# Reshaping a minibinder against a BLUF domain-containing protein

The binder covers a mostly loop-built surface on a BLUF domain-containing protein from Rhodobacterales, where hydrophobic side chains lie among acidic ones. Every structure and outcome below comes from computational prediction, and none has been confirmed by experiment.

Target sequence: MFKTFRLIYKSIPFGYDQNILNGILSDAINYNKKNNITGALVCRDDIYLQLLEGPEQAVNYTYQKILDDDRHLEVELLVKEHCNKRIFPKWNMKDDPAKTWFWNKEEVRSGVFKTLNKSKIIAVFEKIAKETSN

Starting binder, 93 residues: SVVERVYRRFAREFEAFFRGVMREARARGGGEEAYKEAMRALYEAFQRLRDRSLREARRELRREGDPEVDEEVKRLIRLMKRLAYLLYLEAEQ

Structure prediction before any mutation:
């Protein structure tokens, strides 16, 4: 039996600026700590890409709240899976990840995420985790 | 229905505000910074109109004894966010 549930989604930022990002991070830290959820949020002004890891019931409940959040639009589920080990042992946020991010704004707009396999999406987060672990 | 009535009022007000803000941004040359400022203003207006609309919807649904208030409110939120997205796409044309 796997110990961890992983969920990855993308969305379109609504009202993108530093104050909104600070609010998102603060909310994520407070809620995710209480619920044993870790992960990462990758931010650019055209896309949020987020990984959540934790107990399945908690992650699914958090995702339902995320769907209703008005700080982003058009939430799209990319990955749901059980796993044995977290990629992120603690919560992370990555702002403007151009050098760790291979897709430009036109590629995102044209729907590149609809053609990617799940392993390619997960690999992005594995790369981020390596860059933030010292 | 309560959700349809509240949504129509929200949509009328938000769309009018959206088009006014985007018209002003285009009149100023439509640069990236003008667009970003317009989107921030639209987000703030969305928040205010959403909060008012949700309070109205919850009050009316409870007054009618609707057993699925929370689900109807979720449906209303999804409609409002969908409208914002469609207007956003239109503005990018």
């Amino acid at each position: 039996m796997f110990k961890t549930f992983r969920l990855i989604y993308k969305s379109i930022p609504f009202g993108y600026d530093q104050n909104i990002l600070n609010g998102i991070l603060s909310d994520a830290i407070n809620y995710n700590k209480k619920n044993n959820i870790t992960g990462a949020l990758v931010c650019r002004d055209d896309i949020y890409l987020q990984l959540l890891e934790g107990p399945e019931q908690a992650v699914n409940y958090t995702y339902q709240k995320i769907l209703d959040d008005d700080r982003h639009l058009e939430v799209e589920l990319l990955v749901k899976e059980h796993c044995n080990k977290r990629i992120f042992p603690k919560w992370n946020m990555k702002d403007d990840p151009a050098k760790t991010w291979f897709w430009n704004k036109e590629e995102v707009r044209s729907g590149v995420f609809k053609t990617l396999n799940k392993s390619k999406i997960i690999a992005v987060f594995e790369k981020i985790a390596k860059e933030t672990s010292n | 229905s309560v959700v349809e009535r509240v949504y129509r009022r929200f949509a009328r007000e938000f769309e009018a505000f959206f088009r006014g803000v985007m018209r002003e941004a285009r009149a100023r040359g439509g640069g990236e910074e003008a667009y970003k400022e317009a989107m921030r203003a639209l987000y703030e207006a969305f928040q205010r109109l959403r909060d008012r609309s949700l309070r109205e919807a919850r009050r009316e649904l409870r007054r009618e004894g609707d057993p699925e208030v929370d689900e109807e409110v979720k449906r209303l939120i999804r409609l409002m966010k969908r409208l914002a997205y469609l207007l956003y796409l239109e503005a990018e044309q």

The target offers hydrophobic I12, F14, I20 and L73, along with acidic D17, D45, D68, D69, D70 and E74. The binder meets them mainly with helices 2 and 3. Each candidate adds substitutions to the working design, meaning the best design so far, and is compared with it.

## A84L

There is reason to expect that A84L makes binding much weaker. The alanine on binder helix 3 rests against target F14 and L73, and with leucine there is no reliable model of the complex. The space probably fits a methyl group and little more, so A84 stays.

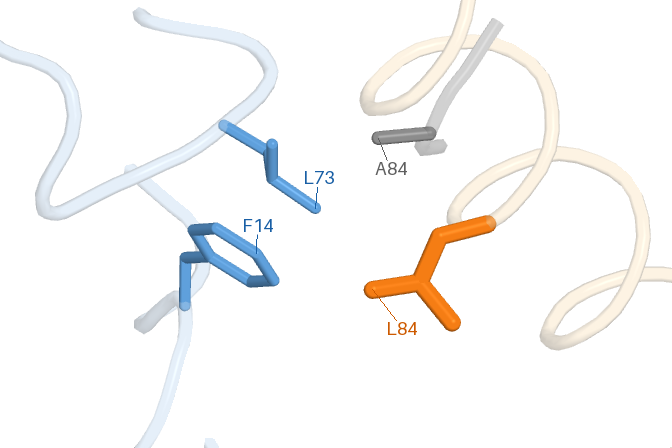
A84L beside target F14 and L73, with the old side chain gray, the new one orange and target residues blue. Dashes in these pictures mark polar contacts in a single prediction; the text follows the consensus of the predictions, so the two can differ.

## R40Y and K81Q

Judged against the working design, the candidate with R40Y and K81Q has a looser predicted hold. Binder R40, on helix 2, forms a salt bridge with target D17. Binder K81, on helix 3, hydrogen-bonds to the backbone of target L67, D69 and H72 and lies against L73. Removing two positive charges opposite an acidic surface is a plausible cost, but the new pose is uncertain and the effects cannot be separated. Neither is kept.

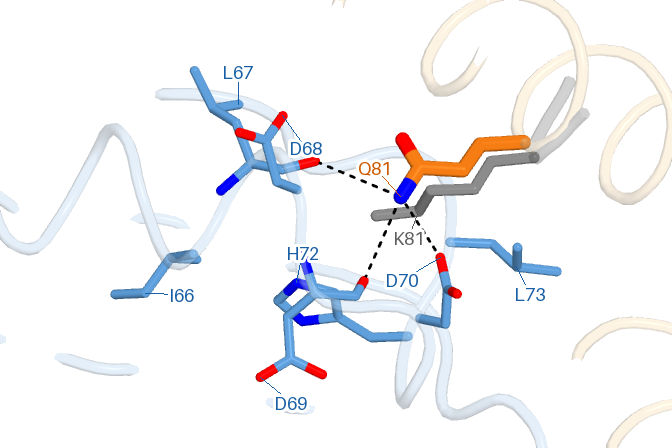
K81Q with target I66 through D70, H72 and L73.

## K36H

With K36H in place, the binder is predicted to roughly match the working design. On helix 2, the lysine's salt bridge to target D45 gives way to a hydrogen bond and packing with the same residue. One interaction seems to compensate for the other, and K36 stays.

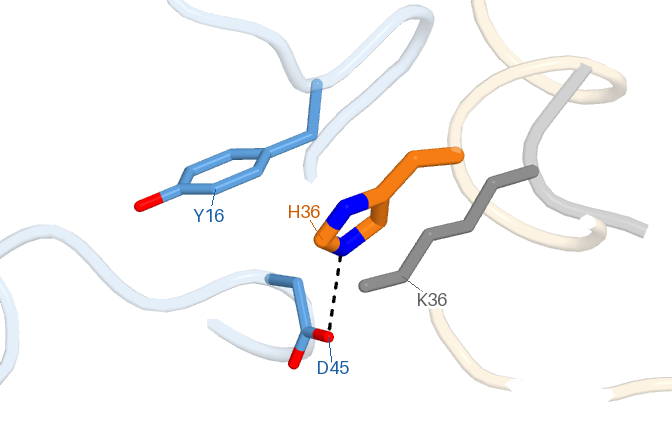
K36H near target Y16 and D45.

## Y43M and I77N

Against the working design, Y43M with I77N likely loses on binding. Binder Y43, on helix 2, spans target F14, G15, I20, D70 and R71, whereas methionine reaches only F14 and I20. Position 77, on helix 3, has no lasting target contact in either form.

Elsewhere, binder Q47 replaces F46 against target D70, and binder E92 gains a salt bridge to target R109. Losing the broad aromatic face may explain the result, though asparagine could also unsettle its helix. Both substitutions are dropped.

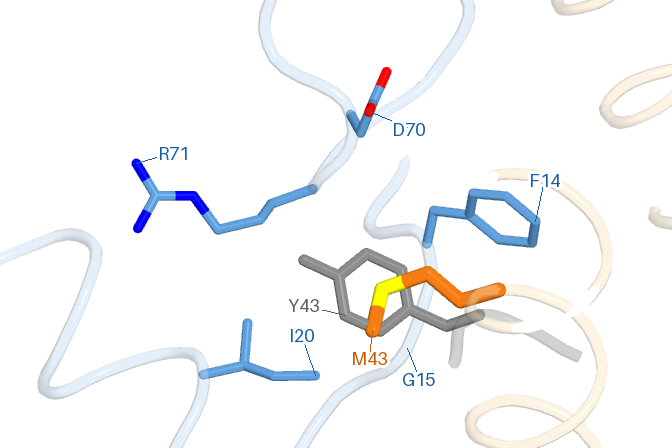
Y43M among target F14, G15, I20, D70 and R71.

## K81Y and R82F

K81Y together with R82F probably makes a far worse binder. The pair removes both the lysine that bonds to the target backbone and the neighboring arginine that forms a salt bridge with target E74. No dependable pose emerges, perhaps because bulky neutral rings are poor stand-ins for flexible cations along this acidic loop. The working design is unchanged.

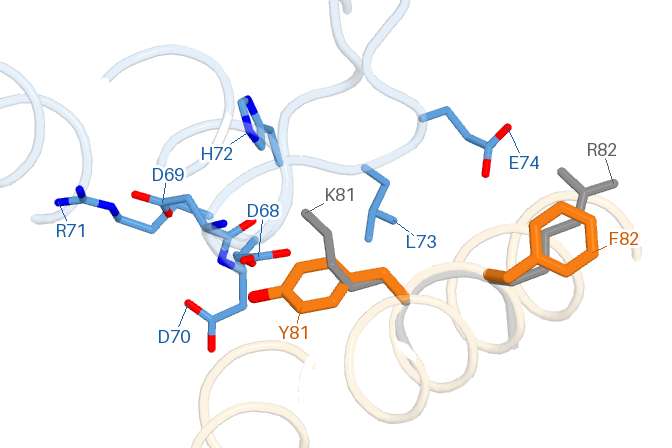
K81Y and R82F laid onto the earlier design's pose, beside target D68 through E74.

## E32S

There is reason to expect that E32S leaves binding about as strong as before. Binder E32, on helix 2, sits near the like-charged target D45, while serine makes no persistent contact. Relieving that repulsion brings no evident benefit, suggesting that it costs little. E32 stays.

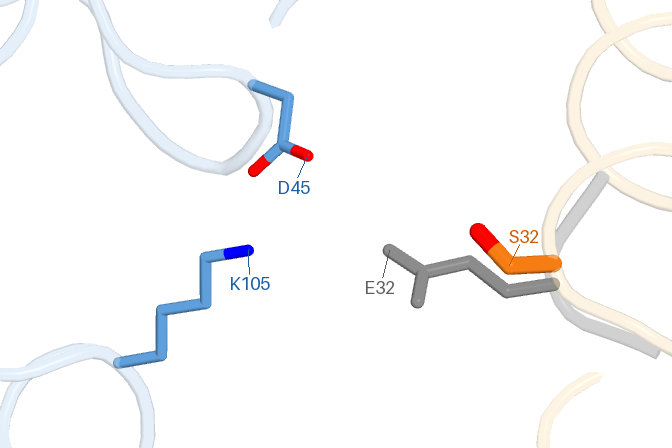
E32S with target D45 and K105.

## I77L

Judged against the working design, the I77L candidate's predicted hold is neither firmer nor looser. Leucine reaches target D68, which isoleucine does not consistently touch. A hydrocarbon resting on an aspartate presumably adds little, and the substitution is not kept.

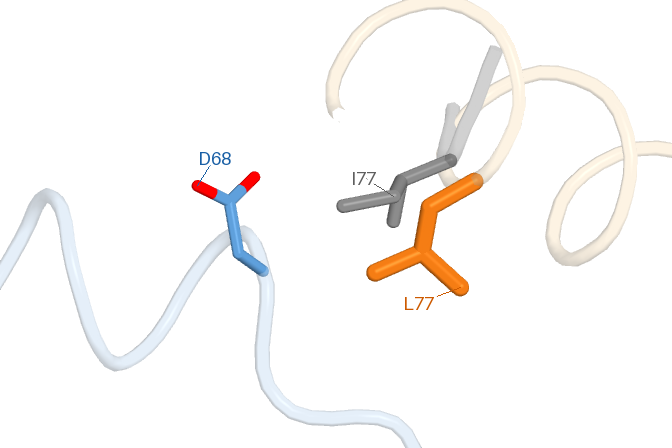
I77L next to target D68.

## Y43W and R50N

With Y43W and R50N in place, the binder is expected to underperform the working design. Both sit on helix 2, where Y43 covers the patch around target F14, and R50 packs and forms a salt bridge with target D70. The candidate cannot be placed with confidence. A larger ring, a lost charge or both could be responsible, and neither substitution goes forward.

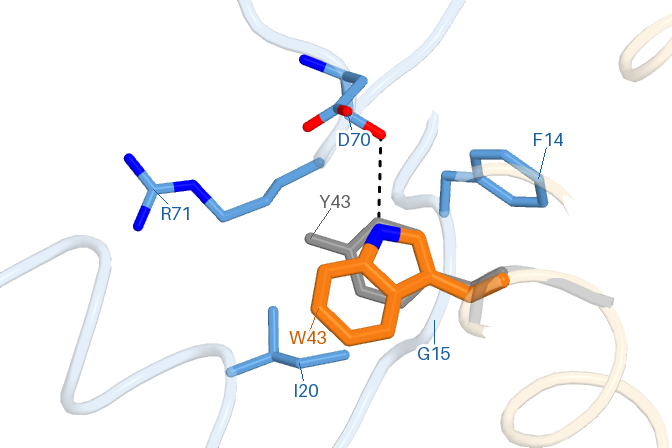
Y43W with target F14, G15, I20, D70 and R71.

## L42A and K81L

Against the working design, L42A with K81L likely wins on binding. Binder position 42, on helix 2, only grazes target F14 before and after. Leucine at 81 gives up the lysine's backbone hydrogen bonds and lies against target D68 and D70, while binder R78 gains a salt bridge to D68.

The gain could come from this rearrangement or from a subtler effect of shrinking residue 42, so neither substitution can take the credit alone. Both enter the working design.

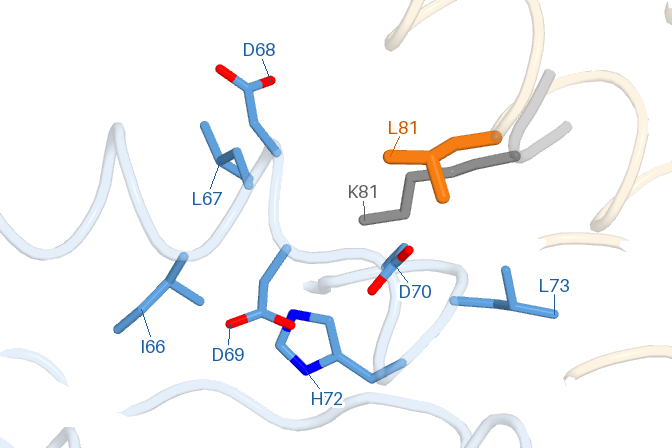
K81L beside target I66 through D70, H72 and L73.

## L81Y and A84L

The combination of L81Y and A84L probably gives a much poorer binder. In the working design, L81 meets target D68 and D70, and A84 meets target F14. Enlarging both leaves no trustworthy pose. Each new residue has already appeared in a large predicted loss, consistent with limited room along this face of helix 3. The pair is discarded.

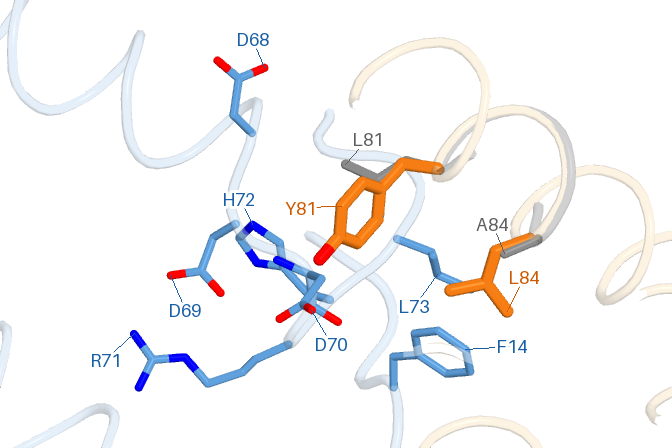
L81Y and A84L laid onto the earlier design's pose, with target F14 and D68 through L73.

## R50N and Y88S

There is reason to expect that R50N with Y88S weakens binding greatly. Binder R50 supplies a salt bridge to target D70, and Y88, on helix 3, covers the target's strand residue I12. The shorter, neutral replacements probably reach neither partner, although the modelled complex is too uncertain to show this. Neither is adopted.

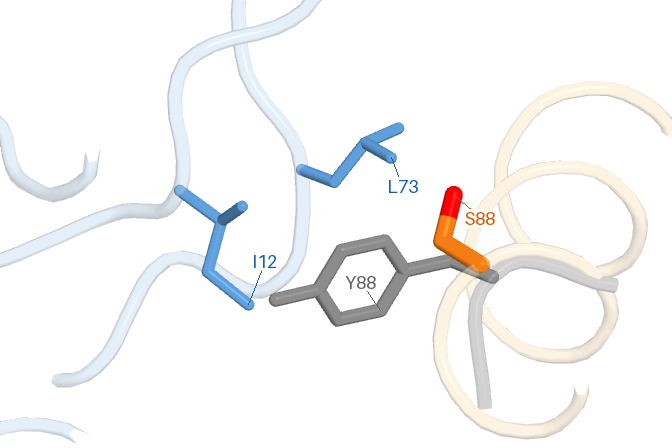
Y88S laid onto the earlier design's pose, near target I12 and L73.

## E32A and Y85R

Compared with the working design, the candidate carrying E32A and Y85R has a looser computed hold. Alanine at 32 removes the repulsion with target D45, but also a salt bridge to target K105. On helix 3, Y85 lies against target I12 and E74, whereas arginine hydrogen-bonds to the backbone of target L67, D69 and L73 and leans on L73.

Binder M39 and Y88 gain contact with target L73, and Y88 with E74, but binder Y43 and F46 leave target D70, and Y43 also leaves R71. New hydrogen bonds may not repay disturbed aromatic packing. The pair is set aside.

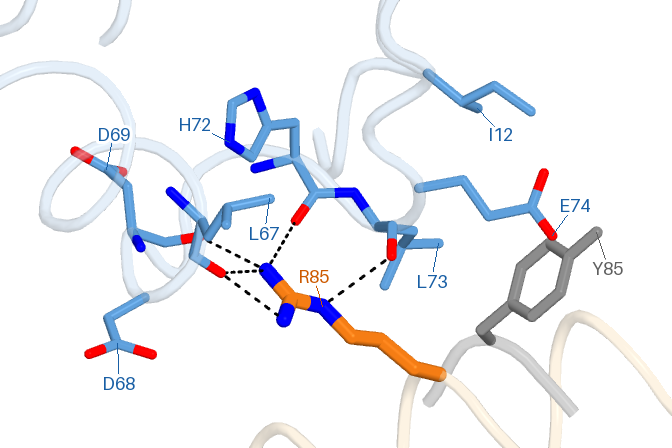
Y85R with target I12, L67, D68, D69, H72, L73 and E74.

## Y88Q

With Y88Q in place, the binder is predicted to perform about as well as the working design. Tyrosine sits against target I12, while glutamine only brushes I12, P13, F14 and L73. Binder L81 shifts from target D68 to L73, and binder R82 and Y85 add packing on target E74 and L73, respectively. These adjustments may offset the missing ring. Y88 is retained.

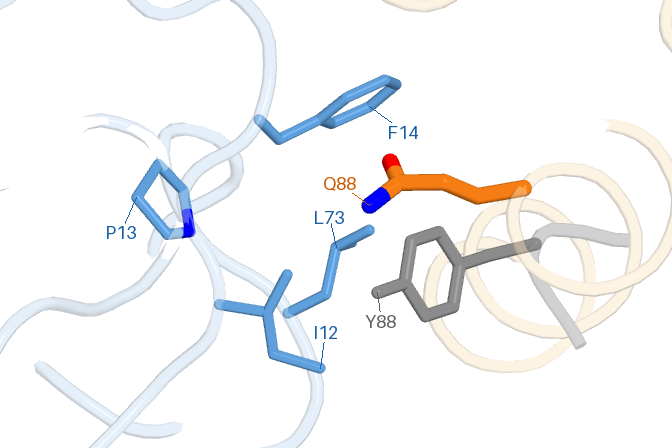
Y88Q near target I12, P13, F14 and L73.

## F14I and Y85P

Against the working design, F14I with Y85P likely loses heavily on binding. The binder's own F14, on helix 1, makes only glancing contact with the target's F14, while binder Y85 rests on target I12 and E74. Proline removes that ring and tends to break helices, making it the likelier culprit, but the pose is unresolved and the substitutions come together. Both are rejected.

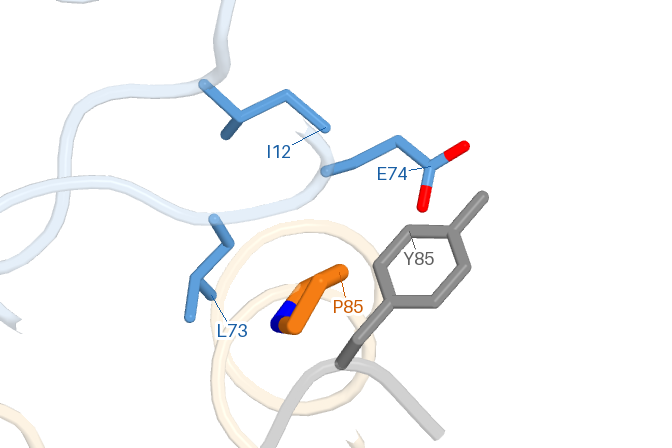
Y85P laid onto the earlier design's pose, beside target I12, L73 and E74.

## K74H

K74H probably makes a better binder. The lysine on helix 3 has no stable partner on the target, whereas histidine hydrogen-bonds to target D68. Binder R78 also gains packing against target L67. A compact, well-placed polar group appears to be worth more here than a mobile positive charge. H74 joins A42 and L81 in the working design.

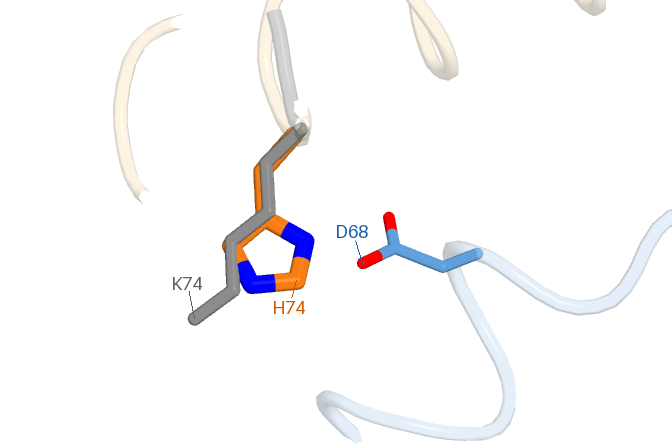
K74H beside target D68.

## Y43W

There is reason to expect that Y43W alone makes binding far weaker. In the current working design, the tyrosine nestles against target F14, G15 and I20, and with tryptophan no convincing pose remains. Because the substitution is isolated here, it suggests that the double ring is too large or poorly shaped for this patch. It is not kept.

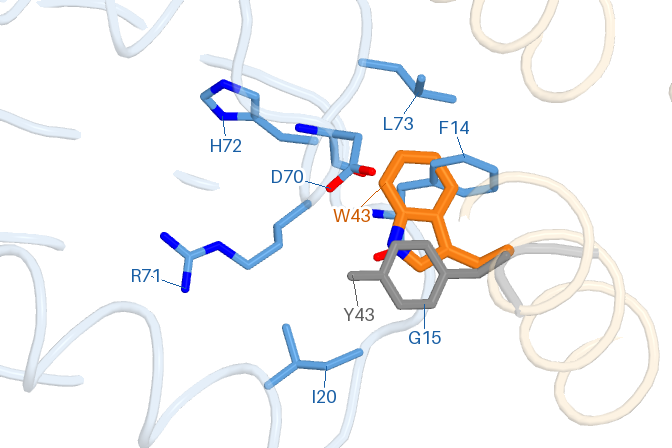
Y43W laid onto the earlier design's pose, among target F14, G15, I20 and D70 through L73.

## Y43F and L81K

Judged against the working design, the candidate with Y43F and L81K has a firmer predicted hold. Phenylalanine keeps the contacts with target F14, G15 and I20 and regains those with D70 and R71. The returning lysine trades leucine's packing on target D68 and D70 for backbone hydrogen bonds to L67, D69 and H72 and contact with L73. Binder R82 adds packing on target E74.

The tyrosine hydroxyl seems dispensable, and lysine's ammonium group suits backbone carbonyls, but their separate contributions are unknown. Both substitutions are carried forward.

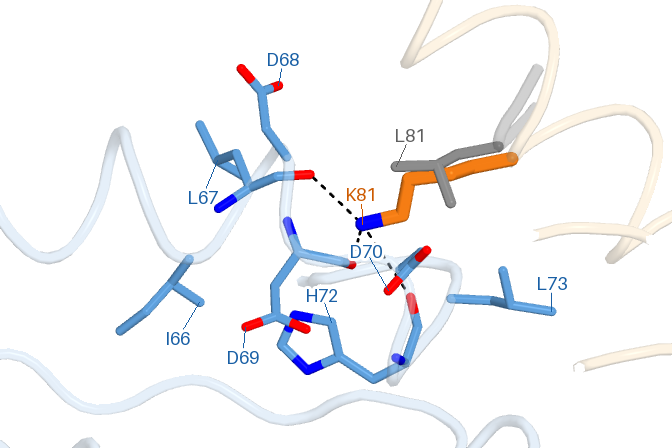
L81K with target I66 through D70, H72 and L73.

## The resulting design

The best design overall carries L42A, Y43F and K74H, with position 81 back at its starting lysine. It is predicted to bind far better than the starting binder.

Final sequence: SVVERVYRRFAREFEAFFRGVMREARARGGGEEAYKEAMRAAFEAFQRLRDRSLREARRELRREGDPEVDEEVHRLIRLMKRLAYLLYLEAEQ

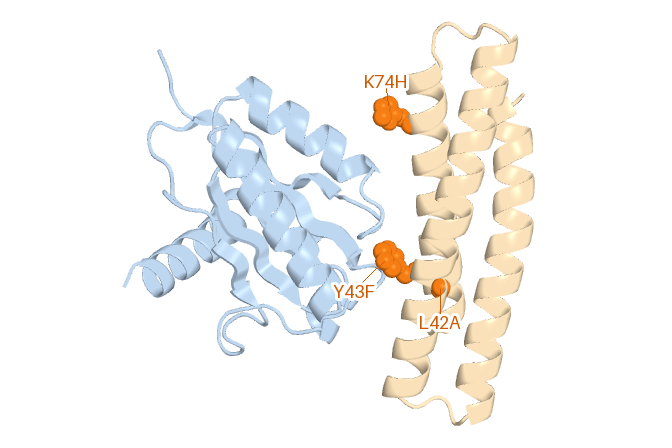
The whole final complex, with the target pale blue, the binder pale orange and the side chains changed by L42A, Y43F and K74H as orange spheres.

## What this target wants from a binder

On helix 2, the predictions favor a single aromatic ring at binder position 43, covering target F14, G15 and I20, with M39 and F46 also meeting target F14. Phenylalanine appears in the best design, tryptophan fares badly, and methionine covers less. Binder R40 and R50 supply positive partners for target D17 and D70. Alanine at 42 is compatible with this interface, though its own effect is unresolved.

On helix 3, they favor histidine at 74 to bond with target D68, a small residue at 84 against target F14 and L73, and tyrosine at 85 over target I12, L73 and E74. Binder R82 pairs with target E74. Lysine at 81 engages the target backbone in the best design, although leucine there also features in an improved candidate.

Binder positions 32, 36, 77 and 88 each tolerate the single substitution tried, without predicted gain. The clearest things to avoid are tryptophan at 43 and leucine at 84. Paired substitutions also caution against tyrosine or glutamine at 81, proline or arginine at 85, and removing the arginines that face the target's acidic residues.